# Shaping a minibinder against an Actinophytocola DUF3558 protein

An arginine projects from a β-strand of the DUF3558 domain-containing protein of Actinophytocola, placing a positive charge in a site that also holds hydrophobic side chains, serines and acidic residues. This protein is our target, and the binder is a helical miniprotein of 65 residues. All structures here are modeled, and every effect on binding is an estimate that no experiment has tested.

Target sequence: MTRAVTKVALFLGAAGLTVLTACGGESTAGEPAATDPPASTSAEAGSPPSSEDESGDYSLSDLCGLLTAEEAEDMGAAAPGRPGNSISDGHPICTWSNETSLVVRLQEGRDLATVRPSDDVTVTETTVAGVPAIKVRTASINACEIAVETASDNLVGASAAPLSAGEGKYDPCVVADEFAAIVVPRVKDL

Starting binder: RRRRRERRRRRRRLVRLARRLVEENGGSVTRDIVINFLLEFIFVFGDVSPREFLSILRELVKEAQ

The binder meets the site, including that arginine, target Arg105, mainly through its second helix and the following loop. Each round makes substitutions in the current lead, the best binder so far.

## Round 1: Positions 46 and 51

We begin with p.Gly46Gln and p.Arg51Lys. Gly46, in the binder's loop, grazes target Arg110 and Arg116, while Arg51, in its third helix, forms salt bridges with target Asp119 and Asp120. The predicted effect is neutral for binding.

Gln46 brushes target Ser88, and Lys51 rests against target Asp120 without either salt bridge, suggesting that the bridges contribute little.

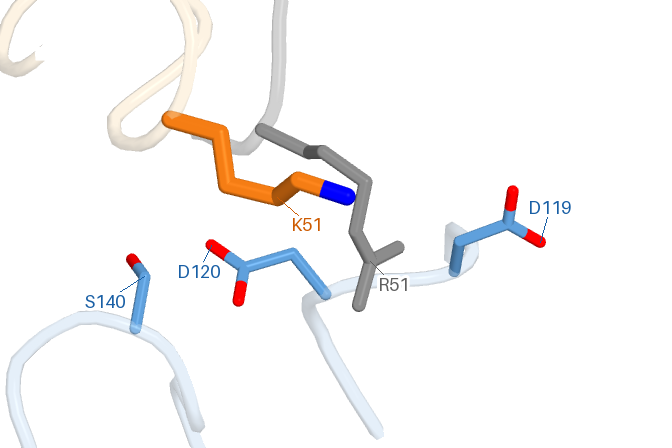
The p.Arg51Lys site, with the old side chain gray, the new one orange, and target Asp119, Asp120 and Ser140 blue. Throughout, dashed lines are the polar contacts of just the one model drawn; the description keeps to bonds found in a majority of the models.

## Round 2: Positions 46 and 51

Here p.Gly46Gln accompanies p.Arg51Ala, which removes the charge facing the two target aspartates. The variant is expected to keep the affinity of the current lead.

Ala51 only grazes target Ser140. The binder shifts, and its Glu40 gains a hydrogen bond to target Thr95, so new contacts may offset those lost.

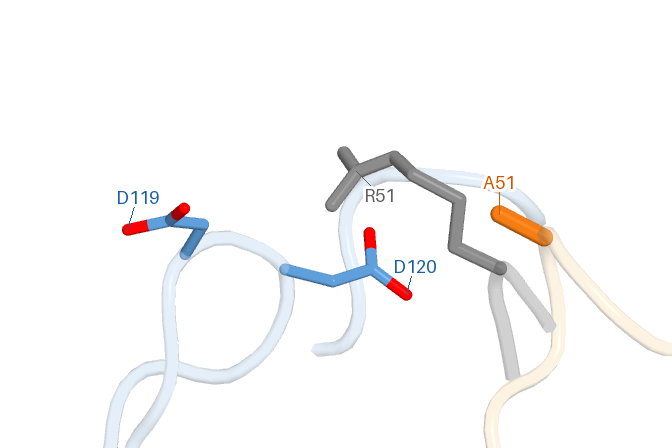
The p.Arg51Ala site with target Asp119 and Asp120.

## Round 3: Positions 36 and 40

The second helix receives p.Asn36His and p.Glu40Val. Asn36 hydrogen-bonds to target Ser101, and Glu40 lies against target Ile93. As far as predicted binding goes, the pair is detrimental.

His36 keeps the bond, and Val40 touches target Ser86 and Ile93 in a shifted pose, its backbone bonding to target Arg105. These contacts do not explain the decline.

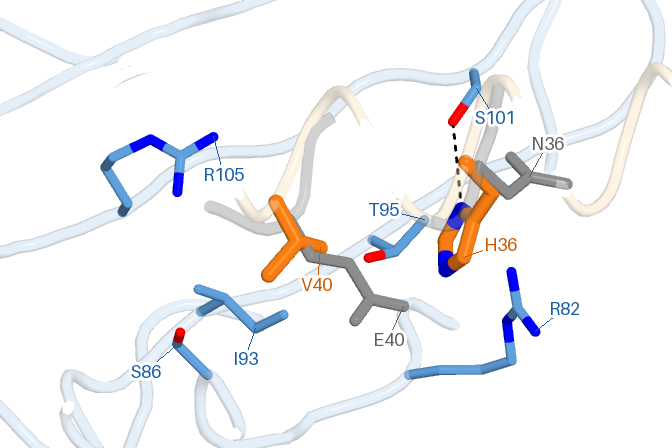
Substitutions p.Glu40Val and p.Asn36His near target Ser86, Ile93, Ser101 and Arg105, with the old binder overlaid on the new pose.

## Round 4: Positions 24 and 51

The substitution p.Glu24Gln alters a first-helix residue with no steady target contact, while p.Arg51Glu reverses the charge facing target Asp119 and Asp120. As a result, computed affinity holds.

Gln24 remains uninvolved, and Glu51 touches target Asp120 despite their like charges. Solvent may screen the repulsion.

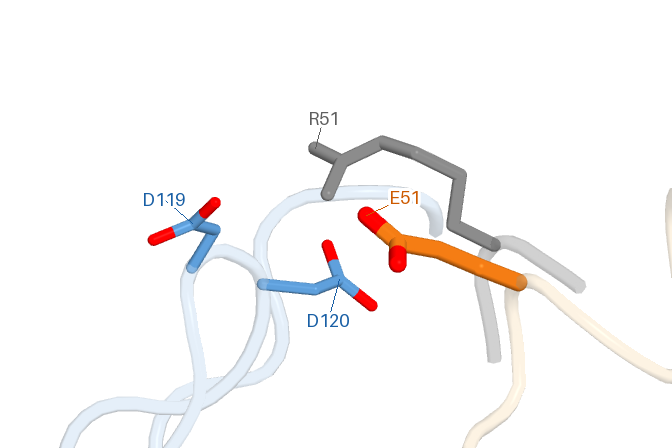
The p.Arg51Glu site with target Asp119 and Asp120.

## Round 5: Positions 46 and 51

Next, p.Gly46Asn and p.Arg51Ser replace the lightly engaged glycine and the salt-bridging arginine. Compared with the current lead, they produce equivalent binding in the model.

Asn46 finds no steady partner, while Ser51 bonds through its backbone to target Asp120. Position 51 appears to need neither length nor charge.

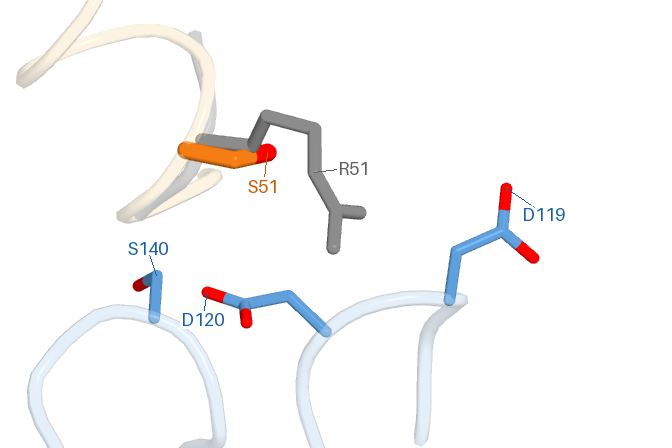
The p.Arg51Ser site with target Asp119, Asp120 and Ser140.

## Round 6: Positions 35 and 36

This round combines p.Ile35Met and p.Asn36Ser in the second helix. Ile35 touches target Ile141 and Leu163, and Asn36 bonds to target Ser101. The modeled interface is plausibly less stable, so the starting design remains the current lead.

Ser36 keeps the bond, but Met35 loses target Leu163, and the backbone of binder Leu39 releases target Arg105. Poorer packing may be responsible, since that backbone bond also disappears harmlessly in rounds 1 and 2.

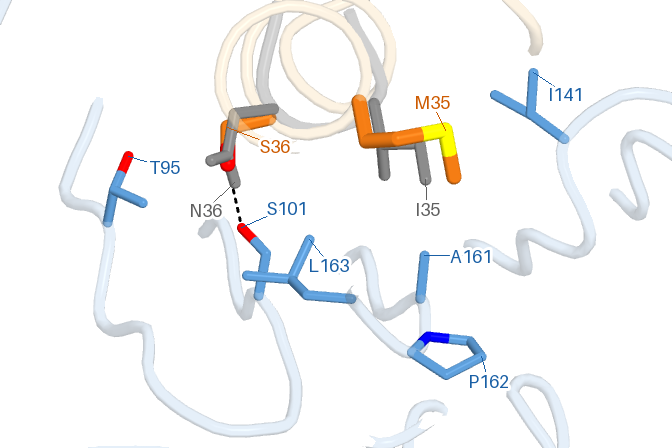
Substitutions p.Ile35Met and p.Asn36Ser with target Ser101, Ile141 and Leu163.

## Round 7: Positions 42 and 51

The substitution p.Ile42Asn changes a loop residue without a steady partner, and p.Arg51Lys revisits the contact with the target aspartates. The predicted effect is favorable for binding, and this variant becomes the current lead.

Asn42 hydrogen-bonds to target Asp89, Arg105 and Gln107, and through its backbone to target Ser88. Lys51 retains a salt bridge to target Asp119, and binder Glu40 gains a bond to target Thr95. An amide, both donor and acceptor, probably suits this polar patch, although neither substitution is tested alone.

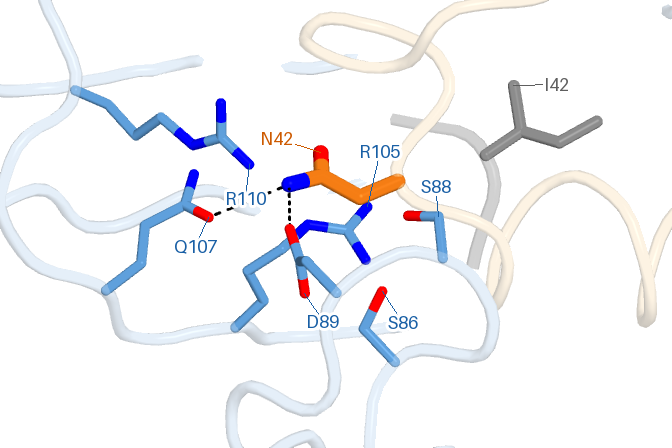
The p.Ile42Asn site near target Ser88, Asp89, Arg105 and Gln107, with the old binder overlaid on the new pose.

## Round 8: Positions 35, 37, 40 and 43

The substitutions are p.Ile35Tyr, p.Phe37Trp, p.Glu40Asn and p.Phe43Gln. Ile35, Phe37 and loop residue Phe43 touch target Leu163, Ile87 and Ile141, respectively, while Glu40 now pairs with target Arg82 and bonds to target Thr95. The variant is expected to lose affinity.

Tyr35 moves to target Ser140 and Ile141, and Trp37 stays on target Ile87. Asn40 loses the salt bridge and the threonine bond, and Gln43 makes only glancing contacts. Either loss could matter.

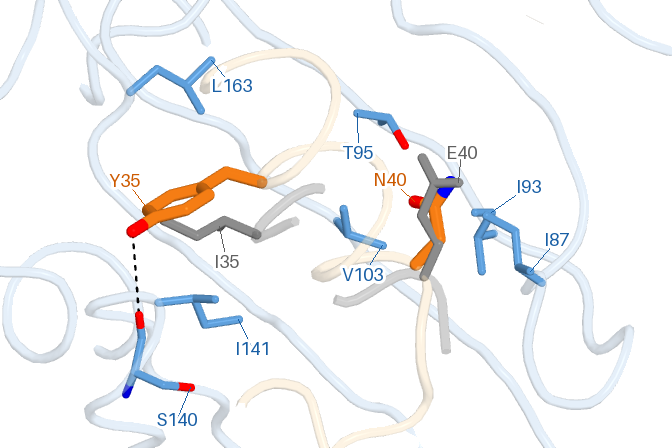
Substitutions p.Glu40Asn and p.Ile35Tyr with target Ile87, Ile93, Thr95, Ser140 and Ile141.

## Round 9: Positions 36, 38, 39 and 43

Now p.Asn36Gln, p.Leu38Val, p.Leu39Pro and p.Phe43Trp arrive together. Asn36 bonds to target Ser101, Leu38 and Phe43 touch target Ile141, and Leu39 lies across target strands around Val103 and Ser159. For predicted binding, the combination is strongly detrimental.

The pose shifts. Val38 keeps its contact and Trp43 finds new ones, including target Val115 and Leu155, but Gln36 and Pro39 scarcely reach the surface, and binder Glu40 loses its salt bridge. Proline, lacking a backbone amide hydrogen, may distort the helix.

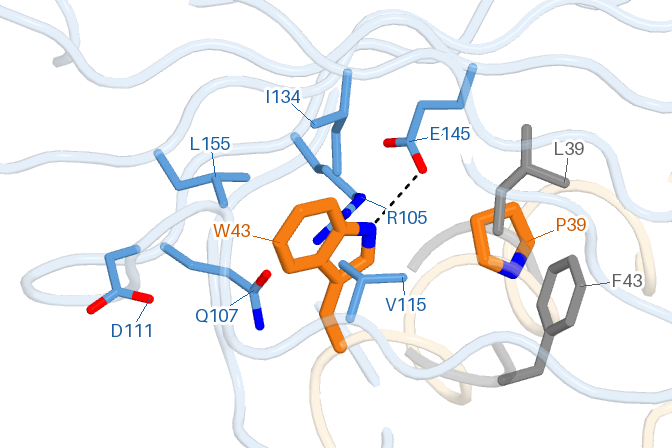
Substitutions p.Leu39Pro and p.Phe43Trp near target Arg105, Val115, Glu145 and Leu155, with the old binder overlaid on the new pose.

## Round 10: Positions 32 and 43

We next make p.Asp32Thr and p.Phe43His. Asp32, in the second helix, touches target Leu163 and bonds to target Ser164, while Phe43 meets target Ile141. As a result of the pair, computed affinity decreases sharply.

Thr32 loses the serine bonds, and His43 trades hydrophobic packing for a hydrogen bond to target Thr138. Binder Glu40 also releases target Arg82 and Thr95, so the cost may be spread across the interface.

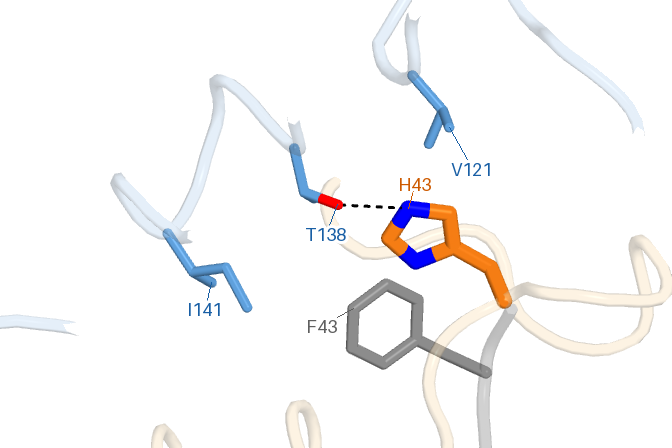
The p.Phe43His site with target Val121, Thr138 and Ile141.

## Round 11: Positions 41, 46, 50 and 52

This round combines p.Phe41Tyr, p.Gly46Gln, p.Pro50Val and p.Glu52Arg. Phe41 ends the second helix against target Ile87 and Ser88, and Pro50, in the third, touches target Thr138 and Ile141. Gly46 and Glu52 have no steady partners. Compared with the current lead, the set produces tighter predicted binding and is carried forward.

Tyr41 adds backbone hydrogen bonds to target Ser86 and Ser88, and Gln46 settles against the latter. Val50 keeps the proline's contacts, and Arg52 makes none. A closer fit to the target's serine-bearing segment may explain the gain, but no single substitution can claim it.

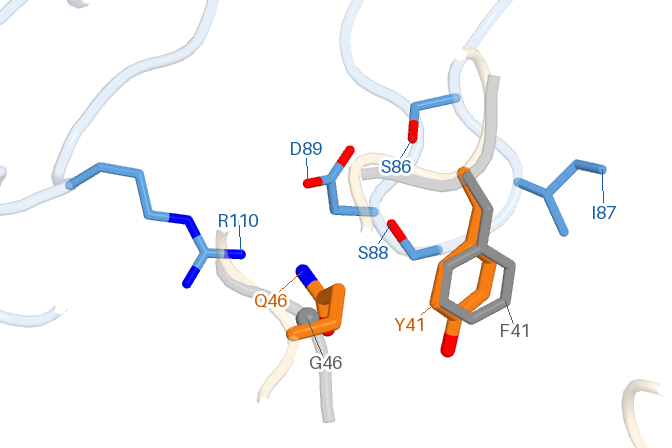
Substitutions p.Phe41Tyr and p.Gly46Gln with target Ser86, Ile87 and Ser88.

## Round 12: Positions 20, 38, 40 and 41

The substitutions are p.Arg20Lys, p.Leu38Ala, p.Glu40Trp and p.Tyr41Arg. First-helix Arg20 grazes target Ile87, Leu38 touches target Ile141, Glu40 pairs with target Arg82, and Tyr41 lies along target Ser86 to Ser88. The modeled interface is plausibly less stable.

In a shifted pose, Trp40 still bonds to target Thr95 but cannot form a salt bridge. Lys20, Ala38 and Arg41 make little or no contact, so lost packing probably compounds the lost charge pair.

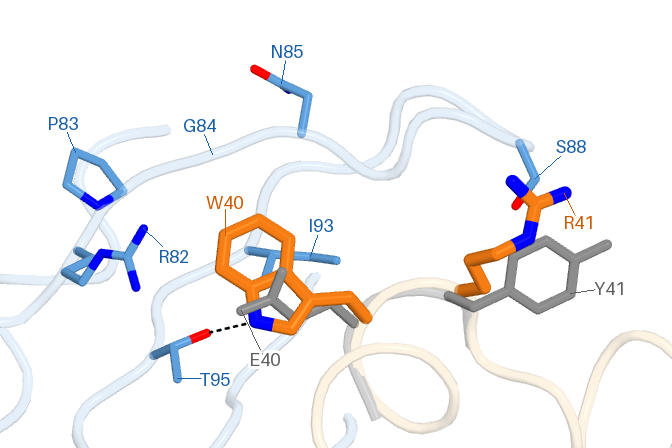
Substitutions p.Glu40Trp and p.Tyr41Arg with target Arg82, Ser88, Ile93 and Thr95.

## Round 13: Positions 40 and 43

Here p.Glu40Phe replaces the partner of target Arg82 and Thr95, and p.Phe43Ile replaces the ring resting on target Thr138 and Ile141. The predicted effect is unfavorable for binding.

The binder shifts, Phe40 lies against target Gly84, Asn85 and Ile93, and Ile43 has no steady contact. The new packing apparently cannot repay the loss of the carboxylate and of the ring at position 43.

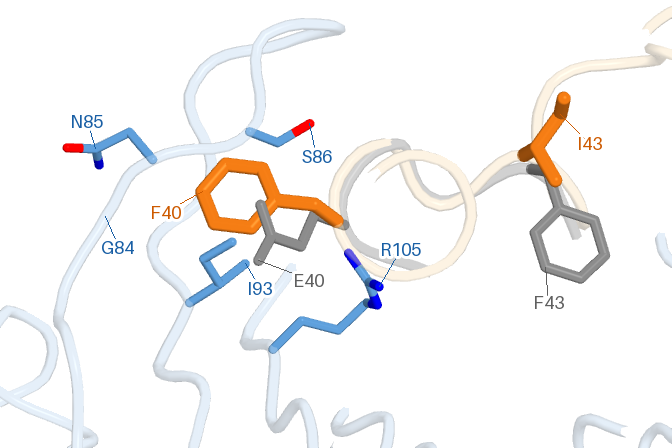
Substitutions p.Glu40Phe and p.Phe43Ile near target Gly84, Asn85 and Ile93, with the old binder overlaid on the new pose.

## Round 14: Positions 35 and 39

The second helix receives p.Ile35Tyr and p.Leu39Glu. Ile35 touches target Leu163, and Leu39 covers target Ser101, Val103 and Ser159. The variant is expected to keep the affinity of the current lead, which stays in place.

Tyr35 spreads over target Ile141, Ala143 and Ala161, and Glu39 forms a salt bridge with target Arg105. However, Glu39 also approaches target Glu145, and the shifted binder loses its bridge to target Arg82. Gains and costs may cancel.

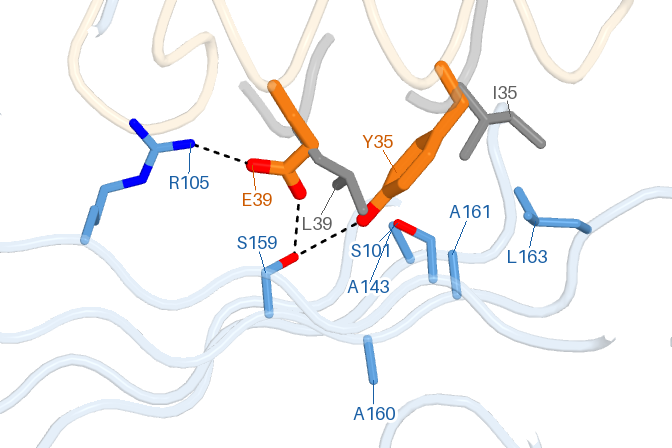
Substitutions p.Leu39Glu and p.Ile35Tyr with target Ser101, Arg105, Ser159 and Ala161.

## Round 15: Positions 38 and 44

Next come p.Leu38Ile and p.Val44Pro. Leu38 touches target Ile141, while loop residue Val44 meets target Val115, Val136 and Glu145. As far as predicted binding goes, the pair is beneficial, and both enter the current lead.

Ile38 keeps its partner, and Pro44 rests on target Val136. As the pose shifts, binder Phe45 gains a backbone bond to target Arg110 and binder Gln46 bonds to target Ser88, although binder Asn42 releases target Asp89 and Gln107. Proline may stiffen the loop in a useful shape, but the isoleucine could also contribute.

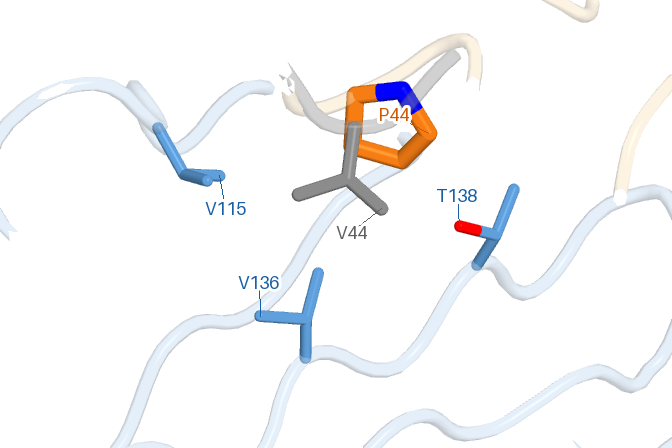
The p.Val44Pro site near target Val115, Val136 and Thr138, with the old binder overlaid on the new pose.

## Round 16: Positions 42 and 45

The loop receives p.Asn42Asp and p.Phe45Leu. Asn42 now bonds to target Arg105 and Glu145, and Phe45 sits among target Thr114, Val115, Ala147 and Leu155. Following these changes, computed affinity holds, and neither is retained.

Asp42 forms a salt bridge with target Arg105, perhaps offset by repulsion from target Glu145. Leu45 preserves contact with target Val115 and the backbone bond to target Arg110.

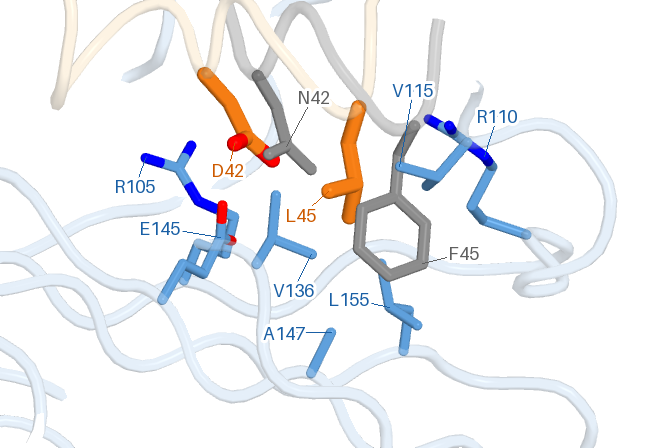
Substitutions p.Phe45Leu and p.Asn42Asp with target Arg105, Arg110, Val115 and Glu145.

## Round 17: Positions 32 and 46

The substitutions p.Asp32Gly and p.Gln46Glu replace residues that hydrogen-bond to target Ser164 and Ser88, respectively. Compared with the current lead, they produce equivalent predicted binding and are set aside.

Gly32 merely brushes target Leu163, while Glu46 pairs with target Arg110 near the like-charged target Asp89. Either the lost bonds are dispensable or the new bridge compensates.

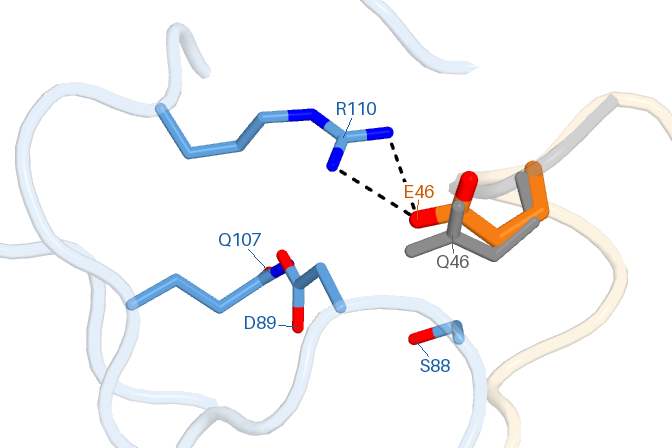
The p.Gln46Glu site with target Ser88, Asp89 and Arg110.

## Round 18: Positions 45 and 46

Here p.Phe45Arg replaces the ring on the hydrophobic patch around target Val115, and p.Gln46Tyr replaces a partner of target Ser88. The modeled interface is plausibly as stable as before, and the current lead stands.

Arg45 lies along target Val115 and Leu155 and pairs with target Glu145, while Tyr46 bonds to target Asp89 and Gln107. Arginine's aliphatic stem may partly stand in for the ring.

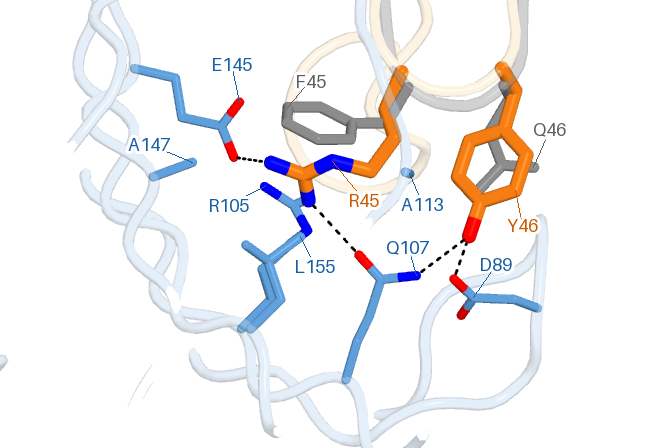
Substitutions p.Phe45Arg and p.Gln46Tyr with target Asp89, Gln107, Glu145 and Leu155.

## What the target asks of a binder

The best design comes from round 15 and is predicted to bind far better than the start. It carries p.Leu38Ile, p.Phe41Tyr, p.Ile42Asn, p.Val44Pro, p.Gly46Gln, p.Pro50Val, p.Arg51Lys and p.Glu52Arg.

Final binder: RRRRRERRRRRRRLVRLARRLVEENGGSVTRDIVINFILEYNFPFQDVSVKRFLSILRELVKEAQ

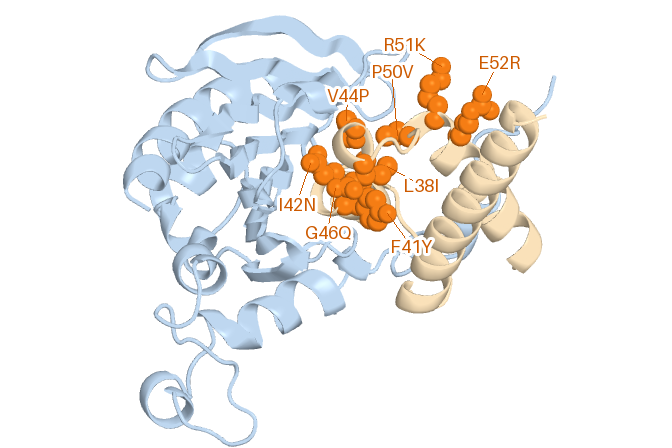
The final complex, with the target pale blue, the binder pale orange and side chains that differ from the start as orange spheres.

The predictions favor a second helix with aromatic residues at 37 and 41 against target Ile87, and aliphatic residues at 35, 38 and 39 against target Leu163, Ile141 and Val103. Among these, they favor Asn36 facing target Ser101 and Glu40 reaching target Arg82 and Thr95. In the binder's loop, the preferred arrangement has a small polar residue at 42 beside target Arg105, proline at 44 on target Val136, and enough nonpolar surface at 45 to cover target Val115. Binder positions 46 and 51 accept varied side chains, and added salt bridges at 39, 42, 45 or 46 bring no clear predicted gain in the combinations tried.

The predictions argue against proline at binder position 39 and against replacing binder Asn36, Glu40 or Phe43. Every variant making such a change fares worse, though always alongside other substitutions, and the final contacts do not explain the preference for Phe43.